Target, a protein-tyrosine-phosphatase from Leucobacter: MSTVDPIRPFRISFVCSGNICRSPMGEVVLRSLAEQAGLGERFVVTSRGTHGYHVGDPADPRTLVALAECGYDGSAHRAAQVSPADIEQHDLLIALDRGHERRLRSLGADPRRLSLLTAFDPERPADPDVFDPYYSDQHSFDEVLAQVERSSAVLLDRLVARMEE

Starting binder, a nanobody: QVQLVESGGGLVQPGGSLRLSCAASGITFYLNPMGWYRQAPGKQRELVARSFLESLTKYADSVKGRFTISRDNDKSTVYLQMNSLKPEDTAVYYCNIDAKRRGGGGREESWGQGTQVTVSS

Backbone model:
Amino acid sequence: MSTVDPIRPFRISFVCSGNICRSPMGEVVLRSLAEQAGLGERFVVTSRGTHGYHVGDPADPRTLVALAECGYDGSAHRAAQVSPADIEQHDLLIALDRGHERRLRSLGADPRRLSLLTAFDPERPADPDVFDPYYSDQHSFDEVLAQVERSSAVLLDRLVARMEE
Amino acid sequence: QVQLVESGGGLVQPGGSLRLSCAASGITFYLNPMGWYRQAPGKQRELVARSFLESLTKYADSVKGRFTISRDNDKSTVYLQMNSLKPEDTAVYYCNIDAKRRGGGGREESWGQGTQVTVSS
């Protein structure tokens, strides 16, 4: 007689440079979508930065404004730097740009468990990098959030489809 | 403010078909679950079909195989295709959206005013 193990949550992390602008958006959006789908306990969603100088900081105020305008709450986010342990512990890593992707690979990430966020963007952008809005205005943060939202919806849909197998 | 407008109801013979539409405004359509409920006289409102994302659909047992929910994100519209209609499908059909409140802090349900579907000879 076989036993069925308890369902283990799927662990996914979004990774950008400072973990204050782009990757917190991915974390908050994907977690919210999973909760709306009734799957909040099936996913553990995190975000990290490749660099450490924002560790402990909240998300950028402009990230928080963009999130709030769309009905999300990013206020609990605190920046954290990615570690080799994070690589090992997550089932999927989502890089916001190719630089983040290269850094994760140099830390030992399995390419089969690593994707660019824009791989899930239904608009199929010519530039595979999510724009870094740090030196830009609120409009750029709003547009980055829109890209994160549509890409995360496709990402979640594909993850859910796999779970039904 | 979220507004939902249903259309497509009417009188139809048993075995017939109807397509209901629900146009949504005032919300980011594709990011929120949407559904159809129905209420016959003297009965409680019941779920008919619910759609969230392309892969998450749910149907009441009584309509499986006969009804199909679908979405058109460009028109912010959810549809209910009703085939093989039976007299017991007669009800007021309501569109529903369960949306995240702006600024966080929970969810807010919105309902349309309803469209009558009558299945009789």

Residues are numbered sequentially along each chain, with no antibody scheme. The site spans three helical stretches of the target (Ser32 to Ala37, Ala68 to Cys70 and Glu149 to Val160) and a loop from Gly71 to Asp73. The nanobody reaches it with all three of its binding loops, CDR1, CDR2 and CDR3. Every structure here, and every gain or loss, is a computational estimate rather than a measurement.

## Mutant 1: N32L, E54N

This variant's affinity probably sinks below the starting design's. Originally, CDR1's Asn32 grazes target Gln36, and the backbone of CDR2's Glu54 hydrogen-bonds to target Asp157. The mutant has no reliable pose, so the cause is unclear.

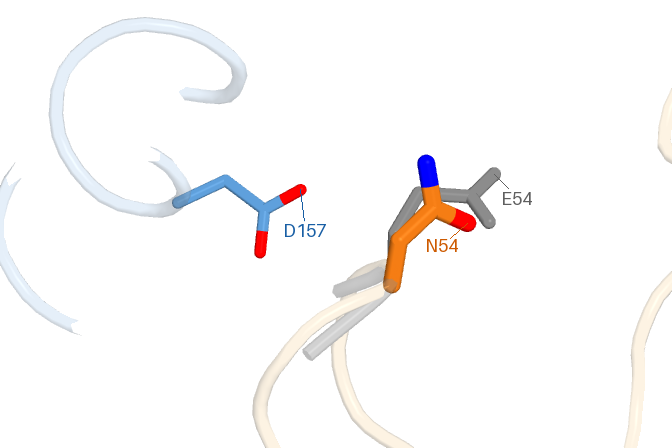
E54N beside target Asp157, with the old side chain gray, the new one orange and target residues blue. These views use one predicted model apiece and draw its polar contacts as dashes; a bond that most other predictions lack is treated as absent in the text.

## Mutant 2: L31F, L56F

Following L31F and L56F, the complex is predicted to be far less stable. The binder's Leu31 rests against target Glu149, and its Leu56 against target Ala37 and Val160. Rings may be too bulky for one or both spots, but no dependable pose emerges to check.

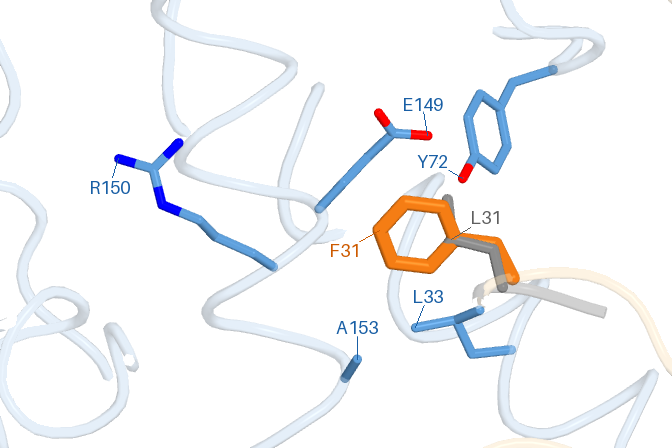
L31F with target Leu33, Tyr72, Glu149, Arg150 and Ala153.

## Mutant 3: F52M

F52M is likely a setback. Phe52 in CDR2 lies across target Leu33, Gln36 and Ala37. With methionine the pose becomes uncertain, perhaps because a flexible chain fits this patch less well than a flat ring.

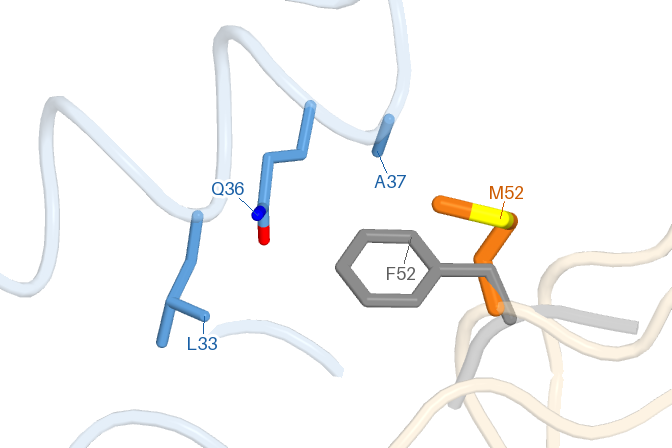
F52M with target Leu33, Gln36 and Ala37.

## Mutant 4: P33A, L56V

This variant's affinity probably rises above the starting design's, making it the running best. Binder Ala33 only brushes target Gln36, as proline did, while Val56 keeps target Ala37 but leaves Val160.

The new contacts lie elsewhere: binder Tyr30 meets target Ala153, Lys100 hydrogen-bonds to target Ser32, and Gly104 pairs backbones with target Ala68. Either change might let the loops settle better.

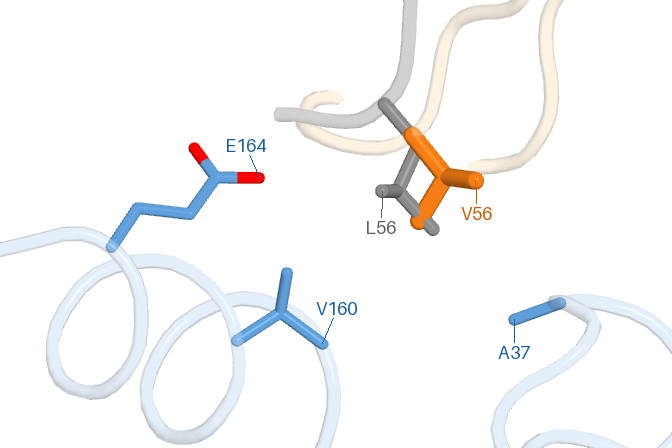
L56V with target Ala37, Val160 and Glu164.

## Mutant 5: T57I, K100L

Following T57I and K100L, the modelled complex is much less stable. Binder Thr57 has no lasting contact, while CDR3's Lys100 bonds to target Ser32 and leans on Gly71 and Tyr72. Leucine cannot make that side-chain bond, but with paired changes and no trustworthy pose, neither can be blamed.

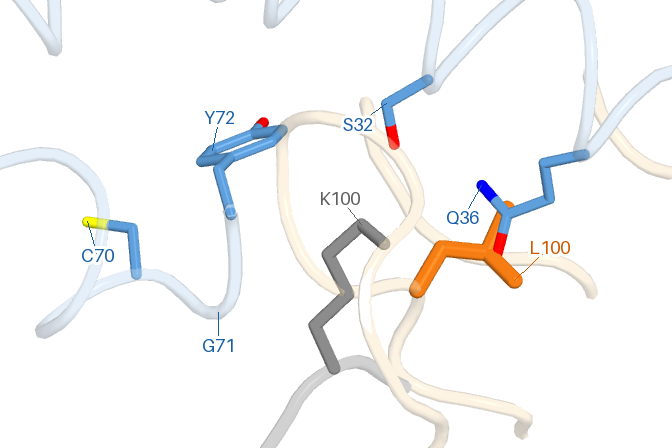
K100L, laid onto the earlier design's pose, with target Ser32, Gln36, Cys70, Gly71 and Tyr72.

## Mutant 6: L53F, S55Y, R102Y

This trio is likely a major setback. In the running best, Leu53 nestles against target Ala153, Leu156 and Asp157, Ser55 hydrogen-bonds to that aspartate, and Arg102 skims target Glu69. The mutant finds no convincing pose, possibly because the new rings crowd CDR2 against the helix.

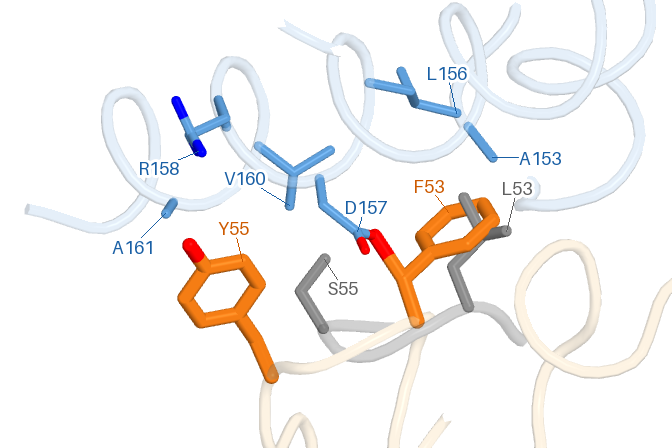
S55Y and L53F with target Ala153, Leu156, Asp157, Arg158, Val160 and Ala161.

## Mutant 7: G105P

The G105P variant's affinity probably rises above the running best, and the change stays. CDR3's Gly105 has no stable contact, whereas proline sits against target Tyr72 and Asp73. Binder Arg101 and Gly106 gain backbone hydrogen bonds with target Gly71, though Lys100 stops touching it. Proline restricts the backbone, which may hold this glycine-rich loop in a shape that suits the target.

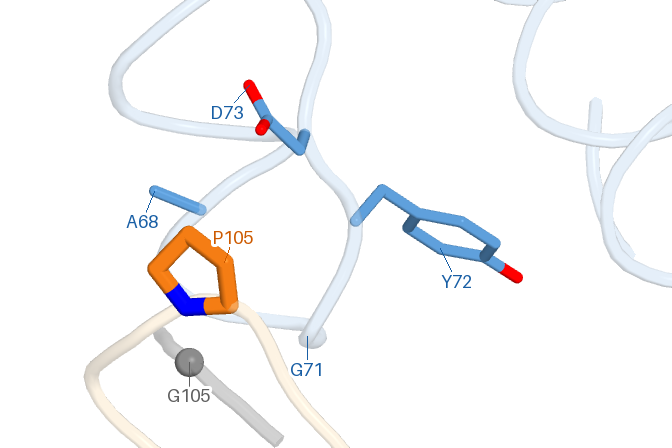
G105P with target Ala68, Gly71, Tyr72 and Asp73.

## Mutant 8: Y30F

Following Y30F, the complex is predicted to be less stable. Phenylalanine in CDR1 still covers target Arg150 and Ala153, but tyrosine's hydrogen bond to the Arg150 backbone disappears. Only a hydroxyl separates these side chains, so that bond is the probable explanation.

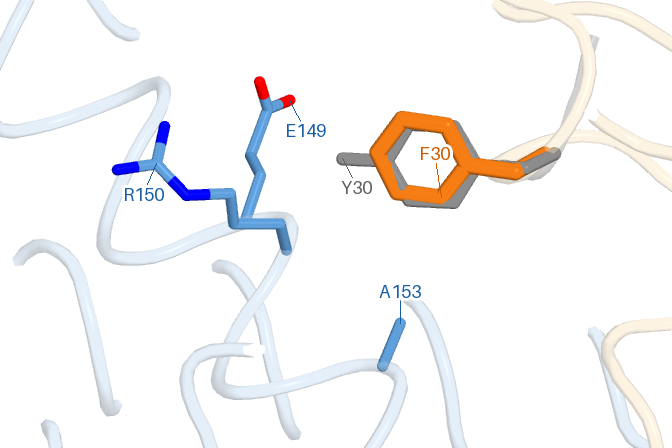
Y30F with target Glu149, Arg150 and Ala153.

## Mutant 9: F52W

F52W is likely a large setback. Tryptophan adds a hydrogen bond to target Gln36's backbone but loses Leu33. Binder Arg50 gives up its own bond to that backbone, Tyr30 loses its hold on target Ala153 and the Arg150 backbone, and Glu54 nears the like charge of target Asp157. The larger ring seems to shift the whole fit.

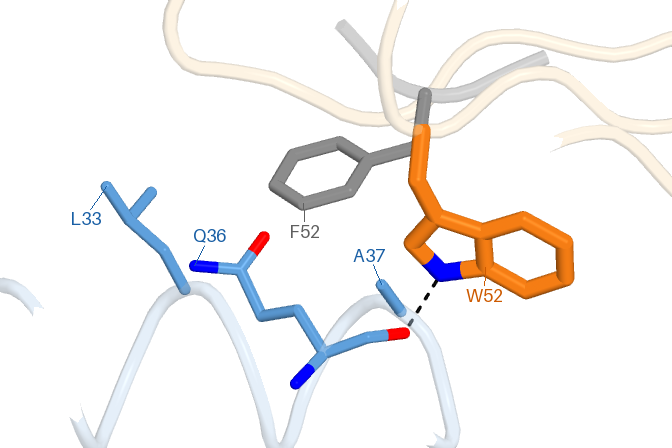
F52W with target Leu33, Gln36 and Ala37.

## Mutant 10: S55V, P105Y

This variant's affinity probably sinks far below the running best. Binder Val55 reaches target Val160 but lacks serine's side-chain bond to Asp157. Tyr105 keeps proline's contacts and adds a hydrogen bond to target Asp73, yet binder Arg101, Gly104 and Gly106 lose their backbone bonds with target Gly71 and Ala68. Either loss could outweigh the gains.

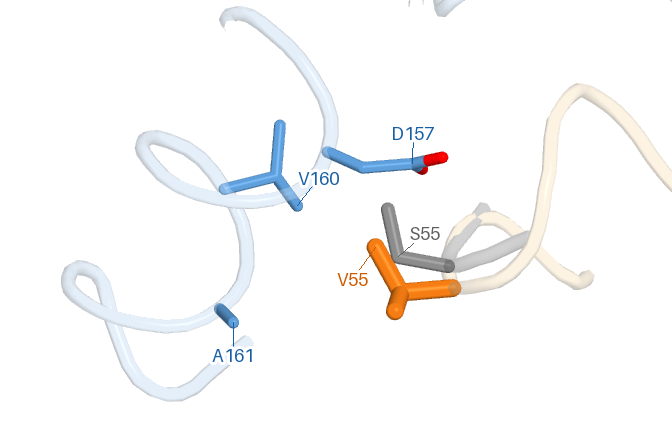
S55V with target Asp157, Val160 and Ala161.

## Mutant 11: L31M

Following L31M, the computed complex is far less stable. Methionine keeps leucine's contact with target Glu149 and adds Leu33. Next door, however, binder Tyr30 loses target Ala153 and its bond to Arg150, and Glu54 stops resting on target Asp157. The longer chain may nudge CDR1 out of place.

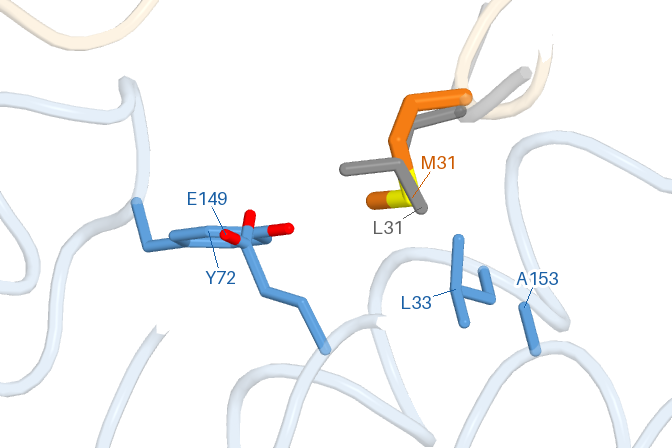
L31M with target Leu33, Tyr72, Glu149 and Ala153.

## Mutant 12: Y30V, R50Y, R101K

These changes are likely a serious setback. Binder Val30 has none of tyrosine's contacts, and Lys101 merely grazes target Glu69 and Gly71, without arginine's backbone bond. Tyr50 preserves the bond to target Gln36's backbone. The missing ring at position 30 is a plausible cause, though it isn't isolated here.

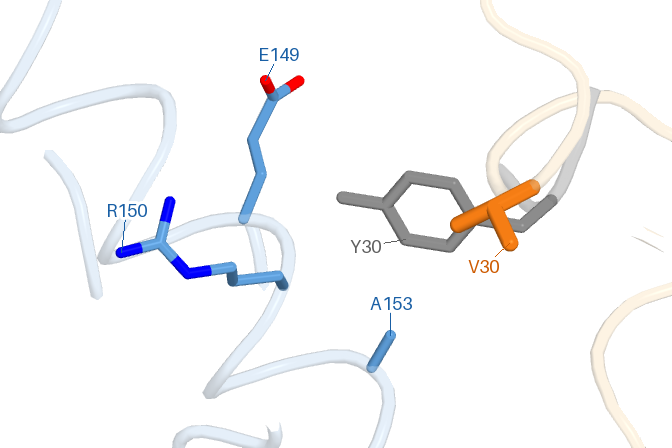
Y30V with target Glu149, Arg150 and Ala153.

## Mutant 13: S55K, R107Y

This variant's affinity probably falls well below the running best. Despite its complementary charge, binder Lys55 does not replace serine's side-chain bond to target Asp157. Tyr107 engages target Gln36 much as arginine does, while Pro105 slips off target Tyr72. The lost serine bond may again contribute.

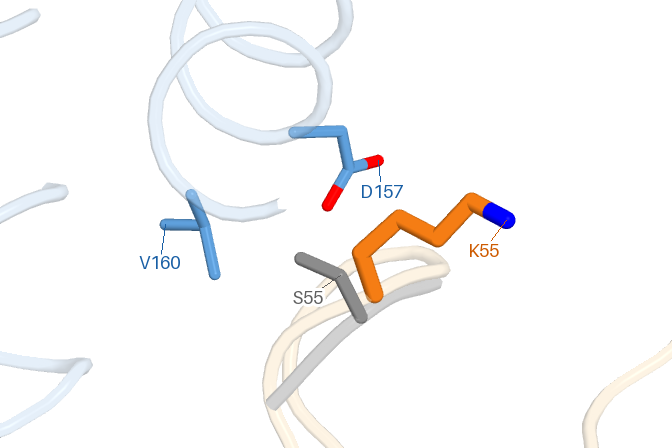
S55K with target Asp157 and Val160.

## Mutant 14: N32P, R102Q

Following N32P and R102Q, the predicted complex is much less stable. Both binder positions lose their faint contacts, with target Gln36 and Glu69 respectively. Binder Arg50 and Arg101 also lose their bonds to the target backbone, and Glu54's charge approaches target Asp157. Proline might distort CDR1, or the lost positive charge might matter.

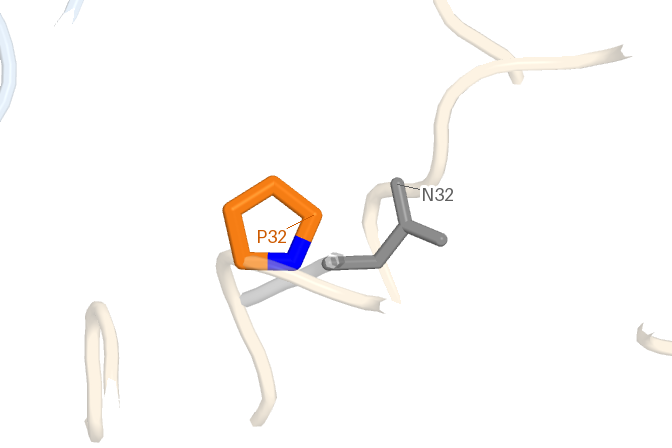
N32P, with the old binder laid onto the new pose and no target residue close enough to draw.

## Mutant 15: A33S

A33S is likely a setback. Serine touches target Gln36 just as alanine now does, but binder Arg50 loses its bond to that residue's backbone. The added hydroxyl finds no target partner and may disturb the local fit.

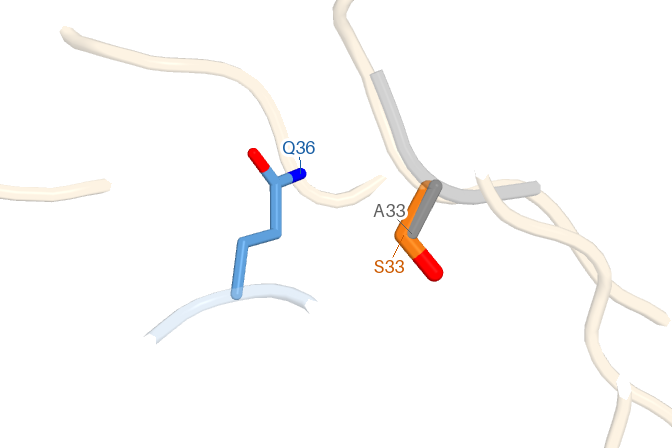
A33S with target Gln36.

## Mutant 16: L31I, D98L, K100L

This variant's affinity probably rises above the running best, and all three changes stay. Binder Ile31 trades target Glu149 for Leu33, a more natural partner for a hydrophobic side chain. Leu98 barely reaches target Gln36, losing the backbone bond that Asp98 made. Leu100 adds target Gly71 to lysine's contact with Tyr72, and Arg107 gains a hydrogen bond to target Ser32.

Better hydrophobic packing may explain the gain, but the credit can't be divided. K100L also appears in mutant 5, so the setting of a change seems to matter.

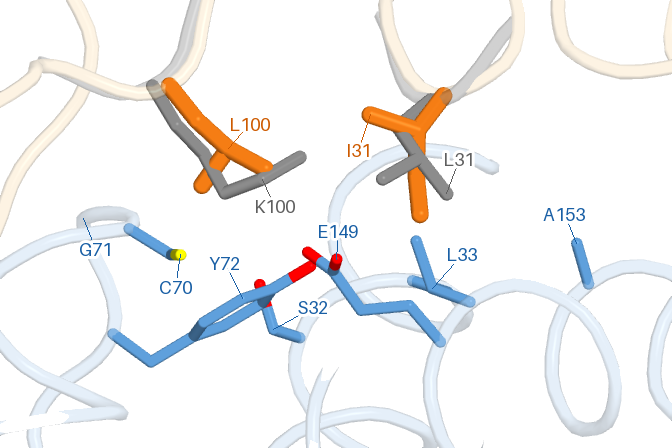
K100L and L31I with target Ser32, Leu33, Cys70, Gly71, Tyr72, Glu149 and Ala153.

## What this target wants

Mutant 16 is the overall best: QVQLVESGGGLVQPGGSLRLSCAASGITFYINAMGWYRQAPGKQRELVARSFLESVTKYADSVKGRFTISRDNDKSTVYLQMNSLKPEDTAVYYCNILALRRGGPGREESWGQGTQVTVSS

It carries L31I, P33A, L56V, D98L, K100L and G105P, has a confidently modelled interface, and is predicted to bind far better than the start.

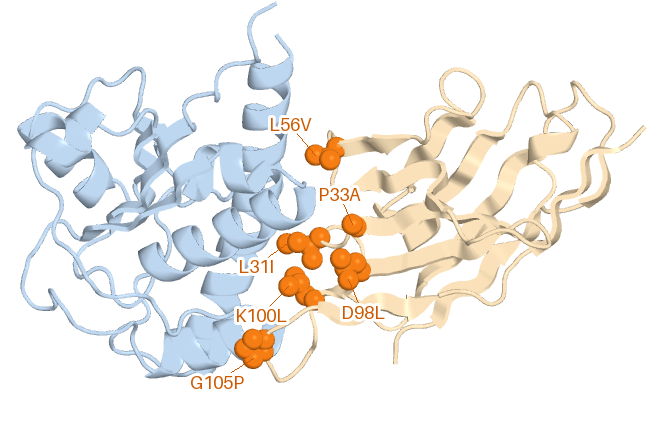
The final complex, with the target pale blue, the binder pale orange and side chains that differ from the start as orange spheres.

In CDR1, the predictions favor tyrosine at position 30, with its ring on target Arg150 and Ala153 and its hydroxyl bonded to the backbone. Alanine at 33 beats serine beside target Gln36, and the best design sets Ile31 against target Leu33.

In CDR2, they favor phenylalanine at 52 over target Leu33, Gln36 and Ala37. Leu53 and Val56 supply modest hydrophobic surfaces, Arg50 bonds to target Gln36's backbone, and small, polar Ser55 bonds to target Asp157. Every replacement of Ser55 fares badly, though always alongside other changes.

In CDR3, they favor proline at 105 and backbone hydrogen bonds with target Ala68, Glu69 and Gly71. Leu100 lies against the target's loop, Arg102 forms a salt bridge with target Glu69, and Arg107 bonds to target Ser32 and Gln36.

The predictions argue against methionine at 31 or 52, tryptophan at 52, and removing Tyr30's hydroxyl. More generally, a longer or bulkier side chain can add a contact while costing its neighbors theirs, and on this target that trade tends to lose.